# Changing a nanobody against a Streptomyces acyl carrier protein

The target surface covered here is a patch of short helices and loops on an acyl carrier protein from Streptomyces. It is rich in acidic side chains, with leucines and a few arginines among them. All structures and binding effects described below are computed, and none has been measured.

Target sequence: MSTPAPKFQDRMLQLLAEQLDLDAEELRPEQTFRELGVDSLALVELVVAVENDLDLEFPAELDGVSRESTLGEACSALEALAVPGRTPAGPAGGEARVEG

Starting nanobody (VHH) sequence: QVQLVESGGGSVQAGGSLRLSCAASGNTFNVFAMGWFRQGPGKEREGVASINLLKGSTYYTDSVKGRFTISQDNAKNTIYLQMNSLKPEDTAMYFCAGARRALPGGLKEKHFDYWGRGTQVTVSS

Structure prediction before any mutation:
């Protein structure tokens, strides 16, 4: 039995490819954001895009997510930090805490 | 602004070798890949070889694998294309190109942002 592990990664890579005007198959998990020319602003834009697309919230500090992260590392870090997103009139972001 | 200057082109008999050089200057701090494209008579320009300047990974079009080698000298902001076992079909104008994104298998013209003027390579039988 396998888990559906790649669904989050597949969607994050699709969103990044759209942001960079690339095809998703042109991205590889071992690439870094730096070598893809993604700066700090673009990285924040990606995180926001993932939140909106998957209806998730991420904590303010994103351990393991920087320009020097690989796409795979960032995907794993974001997946581990994600909580179900905001729904009607509830606690924003949930009680997500990043253990550093 | 990035300037790319090719050199090393010329004429050679089939079976011979040439080494192309491309020196990059200007604001090169965000150039993460460089490569070589070529355009033969009556043909569209095609990717030949590229290199990720940070990781050193290289990519080649199938028709040149085993014969051409791309390499870099980061201290001189220069890449090279060693072309061995040259064939008449390798005759083309060879262009150096630079990119702000290093992509795997990156031989697509649209992914390169900076272009040199080209250097002619002619291979006679």
């Amino acid at each position: 039995m396998s888990t559906p592990a790649p669904k989050f990664q597949d969607r994050m890579l699709q969103l990044l490819a759209e942001q960079l005007d690339l095809d998703a198959e042109e991205l590889r998990p071992e690439q870094t954001f730096r070598e893809l020319g993604v700066d700090s602003l673009a990285l924040v834009e990606l995180v926001v895009a993932v939140e909106n697309d998957l209806d998730l919230e991420f904590p303010a500090e994103l351990d393991g997510v920087s320009r020097e992260s690989t796409l795979g590392e960032a995907c794993s870090a974001l997946e581990a930090l994600a909580v179900p997103g905001r729904t009607p009139a509830g606690p924003a972001g949930g009680e997500a805490r990043v253990e550093g | 602004q990035v300037q790319l200057v090719e050199s090393g082109g010329g004429s050679v008999q089939a079976g011979g070798s040439l080494r192309l050089s491309c020196a990059a200057s200007g604001n090169t701090f965000n150039v993460f890949a460089m490569g070589w494209f070529r355009q033969g008579p009556g043909k569209e320009r095609e990717g030949v070889a590229s290199i990720n300047l940070l990781k050193g990974s290289t990519y080649y079009t199938d028709s040149v694998k085993g014969r051409f080698t791309i390499s870099q000298d980061n201290a001189k902001n220069t890449i090279y294309l060693q072309m061995n076992s040259l064939k008449p079909e390798d005759t083309a104008m060879y262009f150096c190109a630079g990119a702000r994104r290093a992509l795997p298998g990156g031989l697509k013209e649209k992914h390169f942002d900076y272009w040199g003027r080209g250097t002619q390579v002619t291979v006679s039988s």

Each step changes the best design so far and is compared with it. The changes fall in the binder's three variable loops, CDR1, CDR2 and CDR3. The starting design cannot be placed reliably on the target, so its contacts are unknown.

## Step 1: R101->A and A102->R

Binder R101 and A102 are neighbours in CDR3, with no known partners. What happens when they trade side chains?

Prediction: The swap is expected to reduce affinity, and the starting design stays. The positive charge moves just one position along the loop, but there are no dependable contacts to explain why that matters.

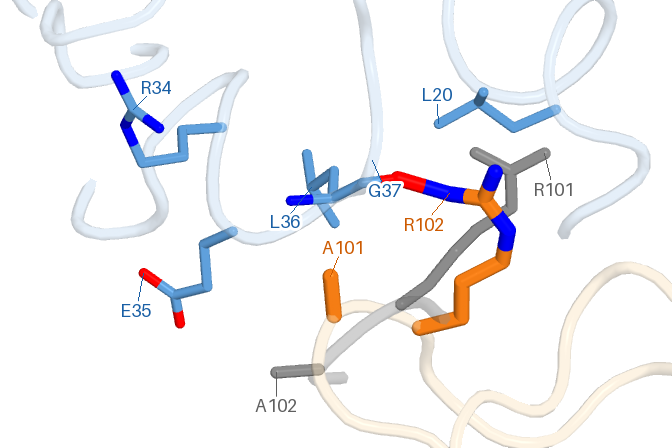
R101->A and A102->R, with old side chains in gray, new ones in orange, and target L20, R34, E35 and L36 in blue. The close-ups each come from a single predicted structure, whose polar contacts are dashed; some don't hold up in repeat predictions, and the text doesn't count them.

## Step 2: A102->S and L103->F

How does the binder fare when CDR3 gains a hydroxyl at position 102 and an aromatic ring in place of leucine at 103?

Prediction: It scores below the starting design. Both side chains grow, which could strain the loop's fit, although the modelled complex is too uncertain to tell.

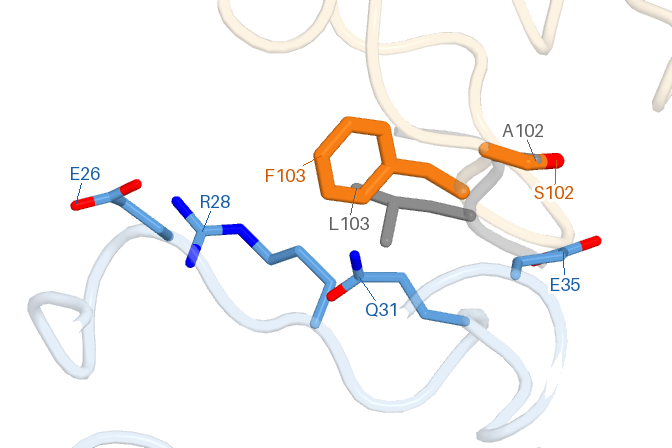
A102->S and L103->F, shown with target E26, R28, Q31 and E35.

## Step 3: K55->S and R101->M

A short serine replaces lysine in CDR2, and a nonpolar methionine replaces arginine in CDR3. What is the effect?

Prediction: Together they are predicted to weaken binding. No clear binding position emerges, but losing two positive charges may lessen attraction to an acidic target.

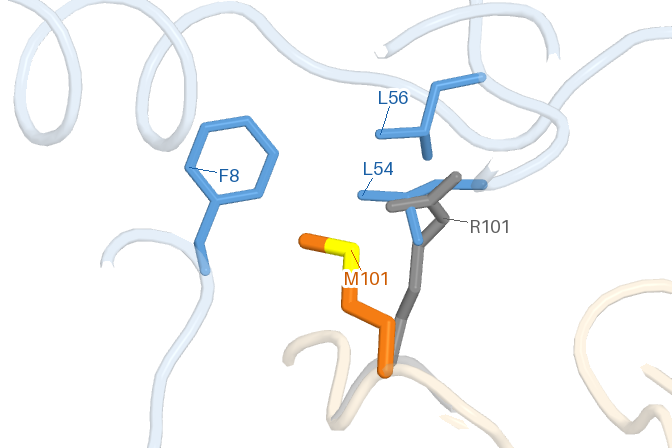
R101->M, shown with the target's F8, L54 and L56.

## Step 4: K55->N and H111->Y

What if binder K55 becomes a neutral amide while H111, in CDR3, takes on the larger ring of tyrosine?

Prediction: The pair is predicted to be harmful. Lost charge is again a possible cause, though contacts remain unresolved and the two effects cannot be separated.

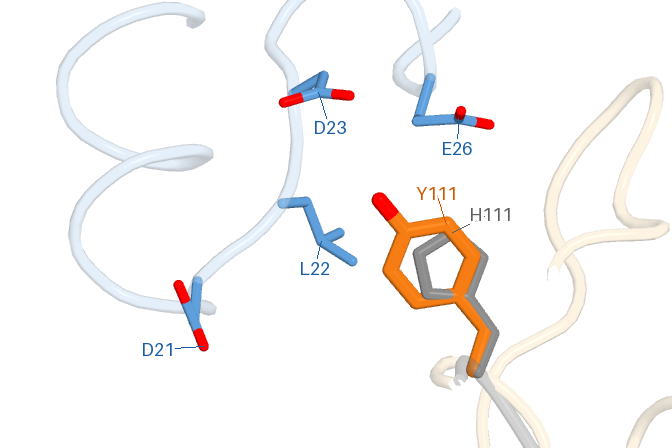
H111->Y, shown with target D21, L22, D23 and E26.

## Step 5: K55->S

What does serine at binder position 55 do when nothing else changes?

Prediction: This single change is expected to reduce affinity. Its partners are unknown, but the result suggests that a long, positive side chain is useful here.

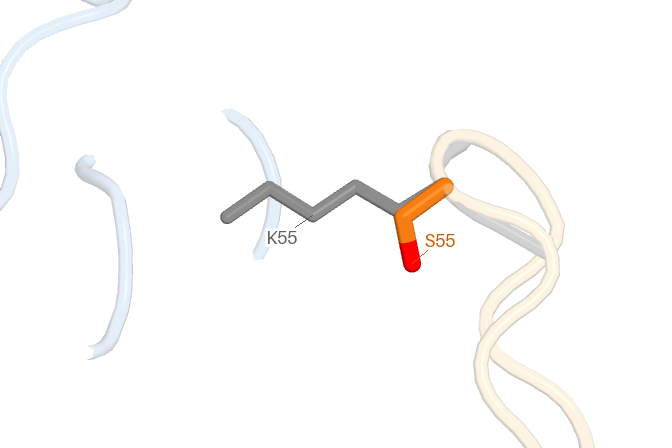
K55->S, with no target residue near enough to draw.

## Step 6: F32->K and R101->L

CDR1 trades an aromatic ring for a positive charge, while CDR3 trades a positive charge for leucine. How does this compare with the start?

Prediction: The variant scores below it and has no trustworthy placement. Net charge is unchanged, so the location of the charge or the shapes of the side chains probably matter too.

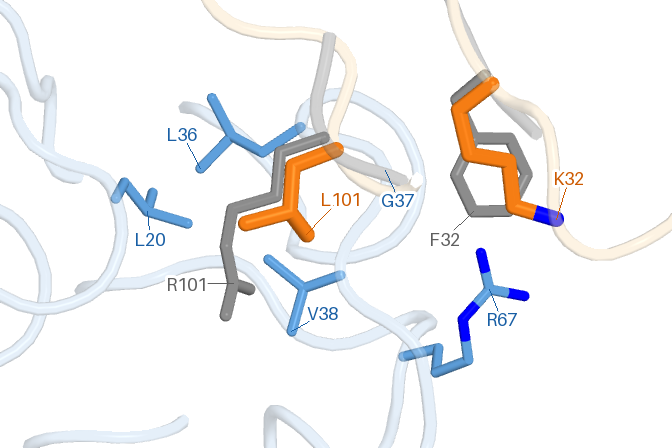
F32->K and R101->L, shown with target L20, L36, G37, V38 and R67.

## Step 7: N52->S, K55->T, R101->Y and K108->R

Two small hydroxyl side chains enter CDR2. In CDR3, position 101 turns aromatic and position 108 stays positive. What follows?

Prediction: The set is predicted to weaken binding, leaving the start as the best design so far. Binder positions 55 and 101 again lose their charges, but no reliable contacts single out a cause.

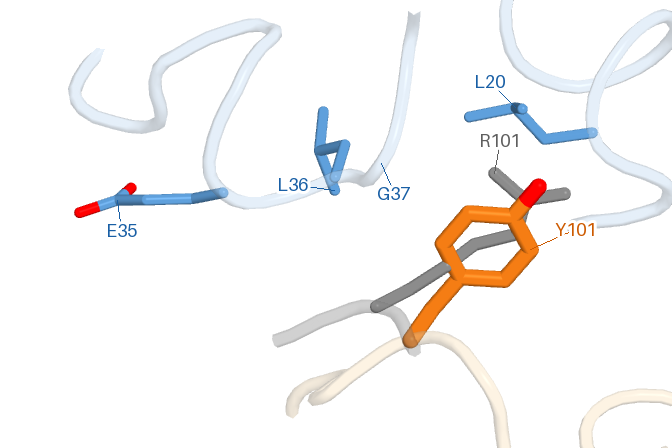
R101->Y, shown with target L20, E35, L36 and G37.

## Step 8: F32->Y, L54->D, K55->R and P104->Y

CDR1 gains a hydroxyl, CDR2 takes an aspartate beside an arginine, and a CDR3 proline becomes tyrosine. None of the old residues has known contacts. What is the combined effect?

Prediction: These changes are predicted to strengthen binding, and all four are carried forward. The binder now settles into a defined position. Its Y32 lies against target R34 and E35, while its D54 only grazes E35. Binder R55 rests on target Q31 and forms a salt bridge with E35. Binder Y104 lies against target E26 and R28, with a hydrogen bond between its backbone and that of E26.

Arginine suits an acidic partner, and tyrosine rings can cover the carbon stems of charged side chains. Replacing proline also frees a backbone NH. Any of these could contribute, and no one change can take the credit.

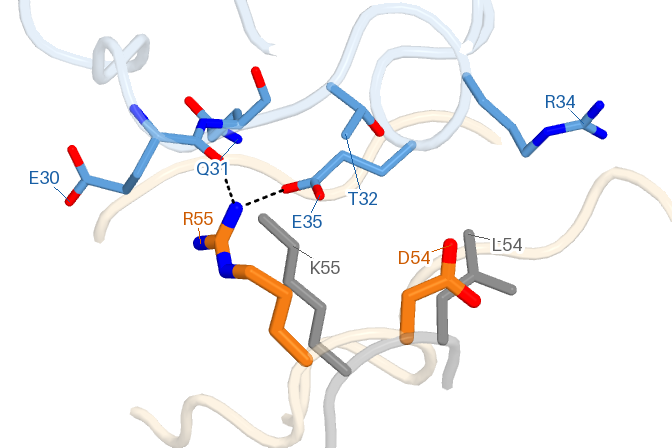
L54->D and K55->R, shown with target E30, Q31, R34 and E35.

## Step 9: R55->S and R101->M

Binder R55 touches target Q31 and pairs with E35. Binder R101 lies against target L20 and L36 and hydrogen bonds to the L36 backbone. How do serine and methionine compare?

Prediction: They are expected to reduce affinity sharply, and the binder loses its defined position. Serine cannot form the salt bridge, and methionine, though suited to leucines, lacks arginine's hydrogen bond donors. Either loss could be responsible.

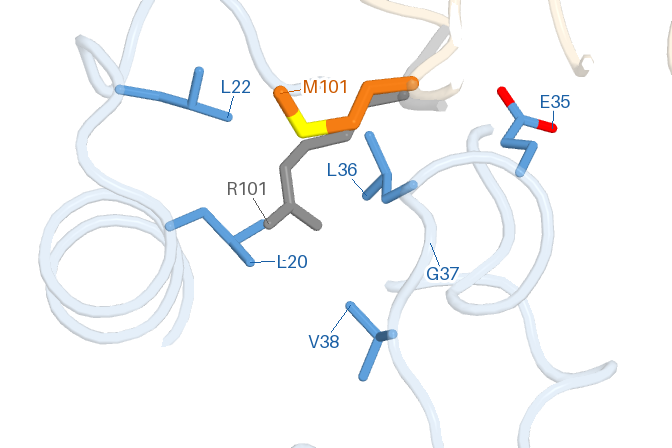
R101->M, shown with target L20, L22, E35 and L36.

## Step 10: R101->M and Y104->R

Binder R101 meets target L20 and L36, and binder Y104 meets target E26 and R28. What if position 101 becomes methionine and 104 carries the arginine?

Prediction: The variant scores far below the best design so far, with no dependable placement. Keeping CDR3's net charge appears insufficient. Arginine at 104 might attract target E26, but it gives up the ring and could repel target R28.

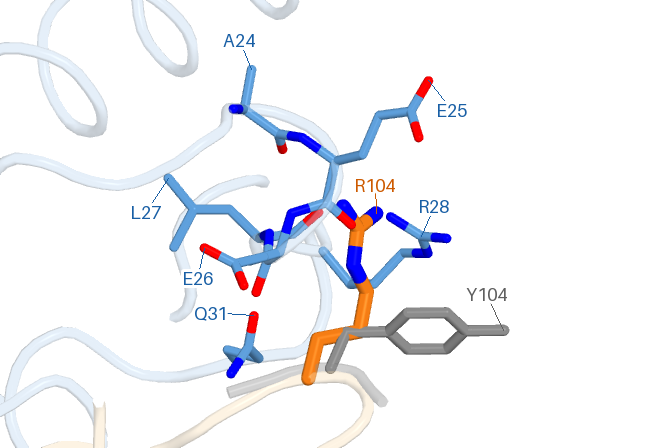
Y104->R, shown with target E25, E26, R28 and Q31.

## Step 11: Y32->A and A102->Y

Binder Y32 covers target R34 and E35. Binder A102 sits against target E35, and its backbone hydrogen bonds to Q31 and to the E35 backbone. What comes of exchanging these two side chains?

Prediction: The exchange is predicted to be very harmful, and the new contacts cannot be assigned. Alanine probably leaves a gap at 32, while tyrosine at 102 may force the backbones apart.

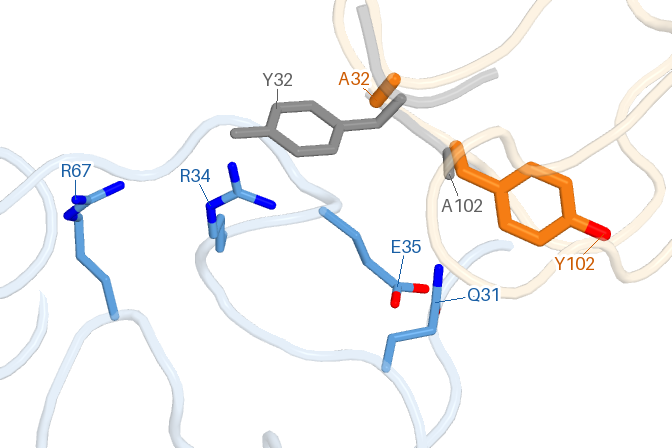
Y32->A and A102->Y, shown with target Q31, R34, E35 and R67.

## Step 12: F29->D

Binder F29, in CDR1, makes no lasting contact with the target. What happens when it becomes a small, acidic residue?

Prediction: The change is expected to enhance affinity and is kept. D29 has no consistent target partner either, so its contacts do not explain the gain. An indirect effect on the shape of CDR1 is possible.

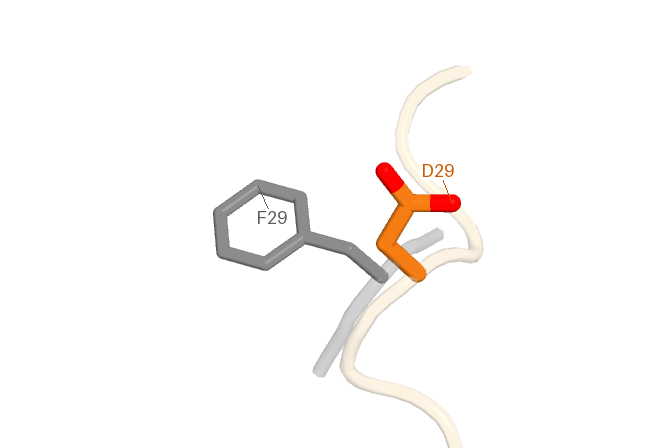
F29->D, with no target residue near enough to draw.

## Step 13: F112->Y

Binder F112, near the end of CDR3, also lacks a regular target partner. What does adding a hydroxyl to its ring do?

Prediction: It is predicted to weaken binding greatly, and the binder's placement becomes uncertain. Direct contacts offer no explanation. The hydroxyl may disturb how CDR3 sits against the rest of this particular design.

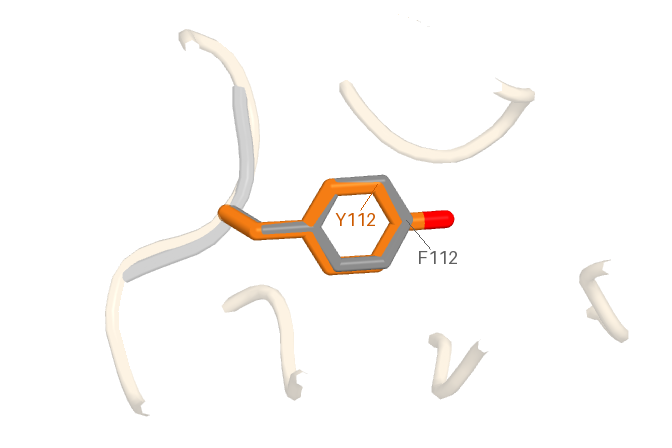
F112->Y, with no target residue close enough to appear.

## Step 14: D54->E, R55->S, R101->L and Y104->R

In the best design so far, binder D54 and R55 form salt bridges with target R34 and E35, respectively. Binder R101 touches target L20 and L36, and binder Y104 touches target E26 and R28. How do the four replacements fare?

Prediction: A large drop in affinity is expected, with no clear binding position. Glutamate preserves the charge at 54, but the other changes remove side chains that engage separate parts of the patch. Their individual costs are unknown.

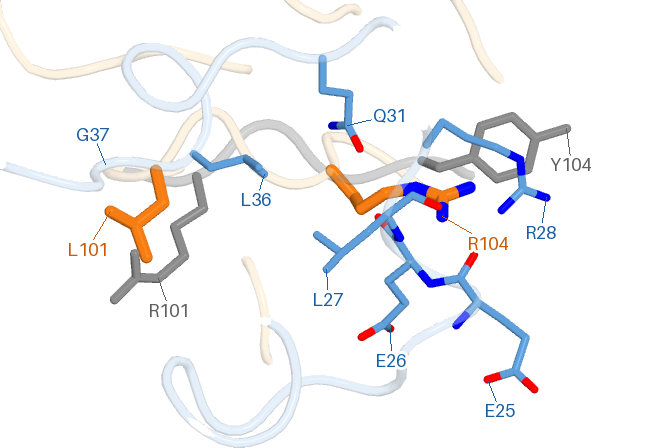
R101->L and Y104->R, shown with target E26, R28, Q31 and L36.

## Step 15: N52->G and F112->Y

Binder N52, in CDR2, hydrogen bonds to target E35, while binder F112 has no persistent target contact. What happens when glycine at 52 accompanies tyrosine at 112?

Prediction: The pair is predicted to strengthen binding greatly, and both changes are carried forward. Neither new residue holds a target contact, but binder R55 now also rests against target E30.

This variant differs from that of step 13 only by N52->G, so glycine makes the difference when Y112 is present. Its small size and flexibility may let CDR2 settle more favorably, outweighing the lost hydrogen bond. Glycine is untested beside the original F112, so whether Y112 adds anything is unknown.

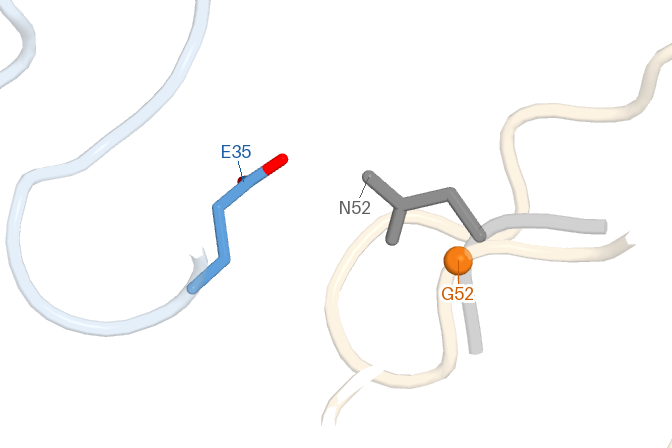
N52->G, shown with target E35.

## Step 16: A102->K

Binder A102 nestles against target E35 and uses its backbone to hydrogen bond with Q31 and E35. What does a long, positive side chain do here?

Prediction: Lysine is predicted to be very harmful, leaving no reliable model of the complex. Despite the nearby acid, there is probably too little room where the backbones meet. This fits the losses with arginine, serine and tyrosine at 102, although each of those comes with another change.

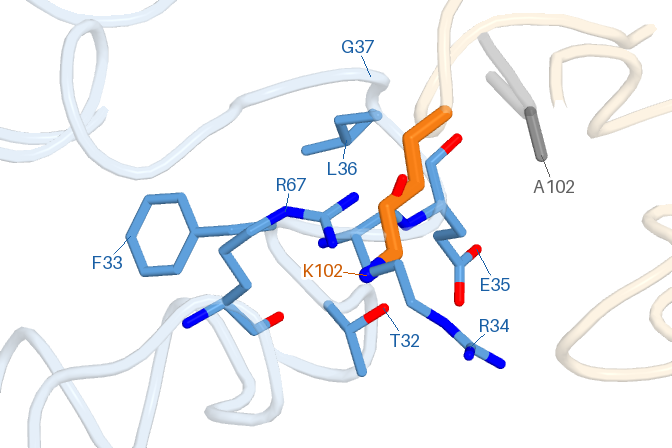
A102->K, shown with target R34, E35, L36 and R67.

## Step 17: D54->L

Binder D54 forms a salt bridge with target R34. What is the effect of restoring the original leucine?

Prediction: The variant scores below the best design so far, so aspartate stays. The binder keeps a defined position, with its L54 leaning on target R34 and E35. Nonpolar contact apparently does not make up for the lost charge pair.

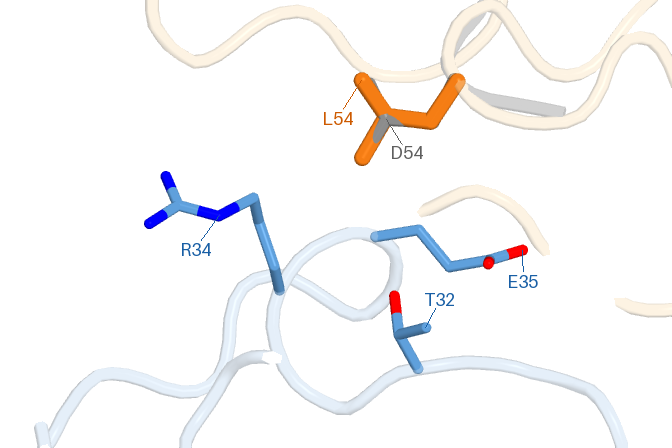
D54->L, shown with target T32, R34 and E35.

## Step 18: R55->N and Y104->W

Binder R55 lies along target E30 and E35, forming a salt bridge with the latter. Binder Y104 covers target E26 and R28 and shares a backbone hydrogen bond with E26. How do asparagine and tryptophan compare?

Prediction: The pair is expected to reduce affinity steeply, and its contacts are unresolved. Asparagine is short and neutral, matching earlier losses at 55. Tryptophan may also be too bulky, but its own effect is not isolated.

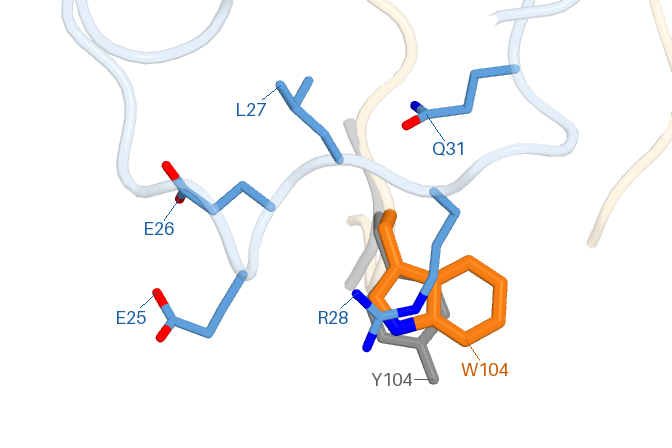
Y104->W, shown with target E25, E26, R28 and Q31.

## The final design

The best design overall comes from step 15 and carries F29->D, F32->Y, N52->G, L54->D, K55->R, P104->Y and F112->Y. It is predicted to bind far more strongly than the start, with moderate confidence in the modelled interface.

Final sequence: QVQLVESGGGSVQAGGSLRLSCAASGNTDNVYAMGWFRQGPGKEREGVASIGLDRGSTYYTDSVKGRFTISQDNAKNTIYLQMNSLKPEDTAMYFCAGARRALYGGLKEKHYDYWGRGTQVTVSS

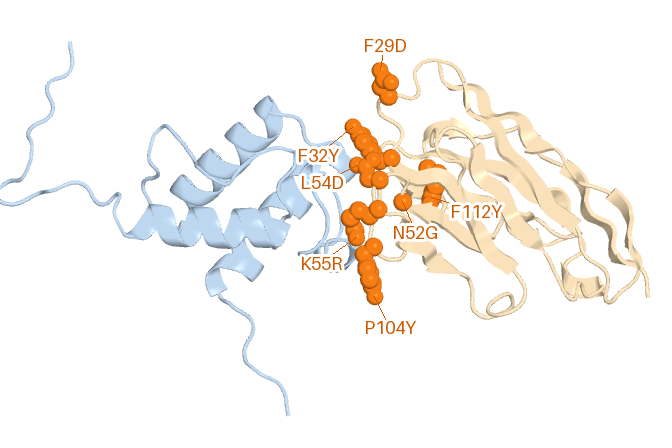
The whole final complex, with the target in pale blue, the binder in pale orange, and side chains that differ from the start as orange spheres.

## What this target wants from a binder

Around target R34 and E35, the predictions favor complementary charges: aspartate at binder position 54 for R34, and arginine at 55 for E35. Binder Y32 lays an aromatic ring against both.

In CDR3, they favor arginine at 101, which touches target L20 and L36 and bonds to the L36 backbone, and a small alanine at 102, where the two backbones meet. Binder L103 supplies nonpolar contact with target L22 and E26, and binder Y104 spans target E26 and R28. Target E26 also receives a salt bridge from binder K108 and a hydrogen bond from binder H111. Of these CDR3 positions, only 102 is tested alone.

Away from direct contact, the predictions favor binder D29, and G52 together with Y112. They disfavor a larger side chain at 102, leucine at 54, Y112 while N52 remains, and every tested variant that removes the positive charge at 55 or 101 or replaces Y104.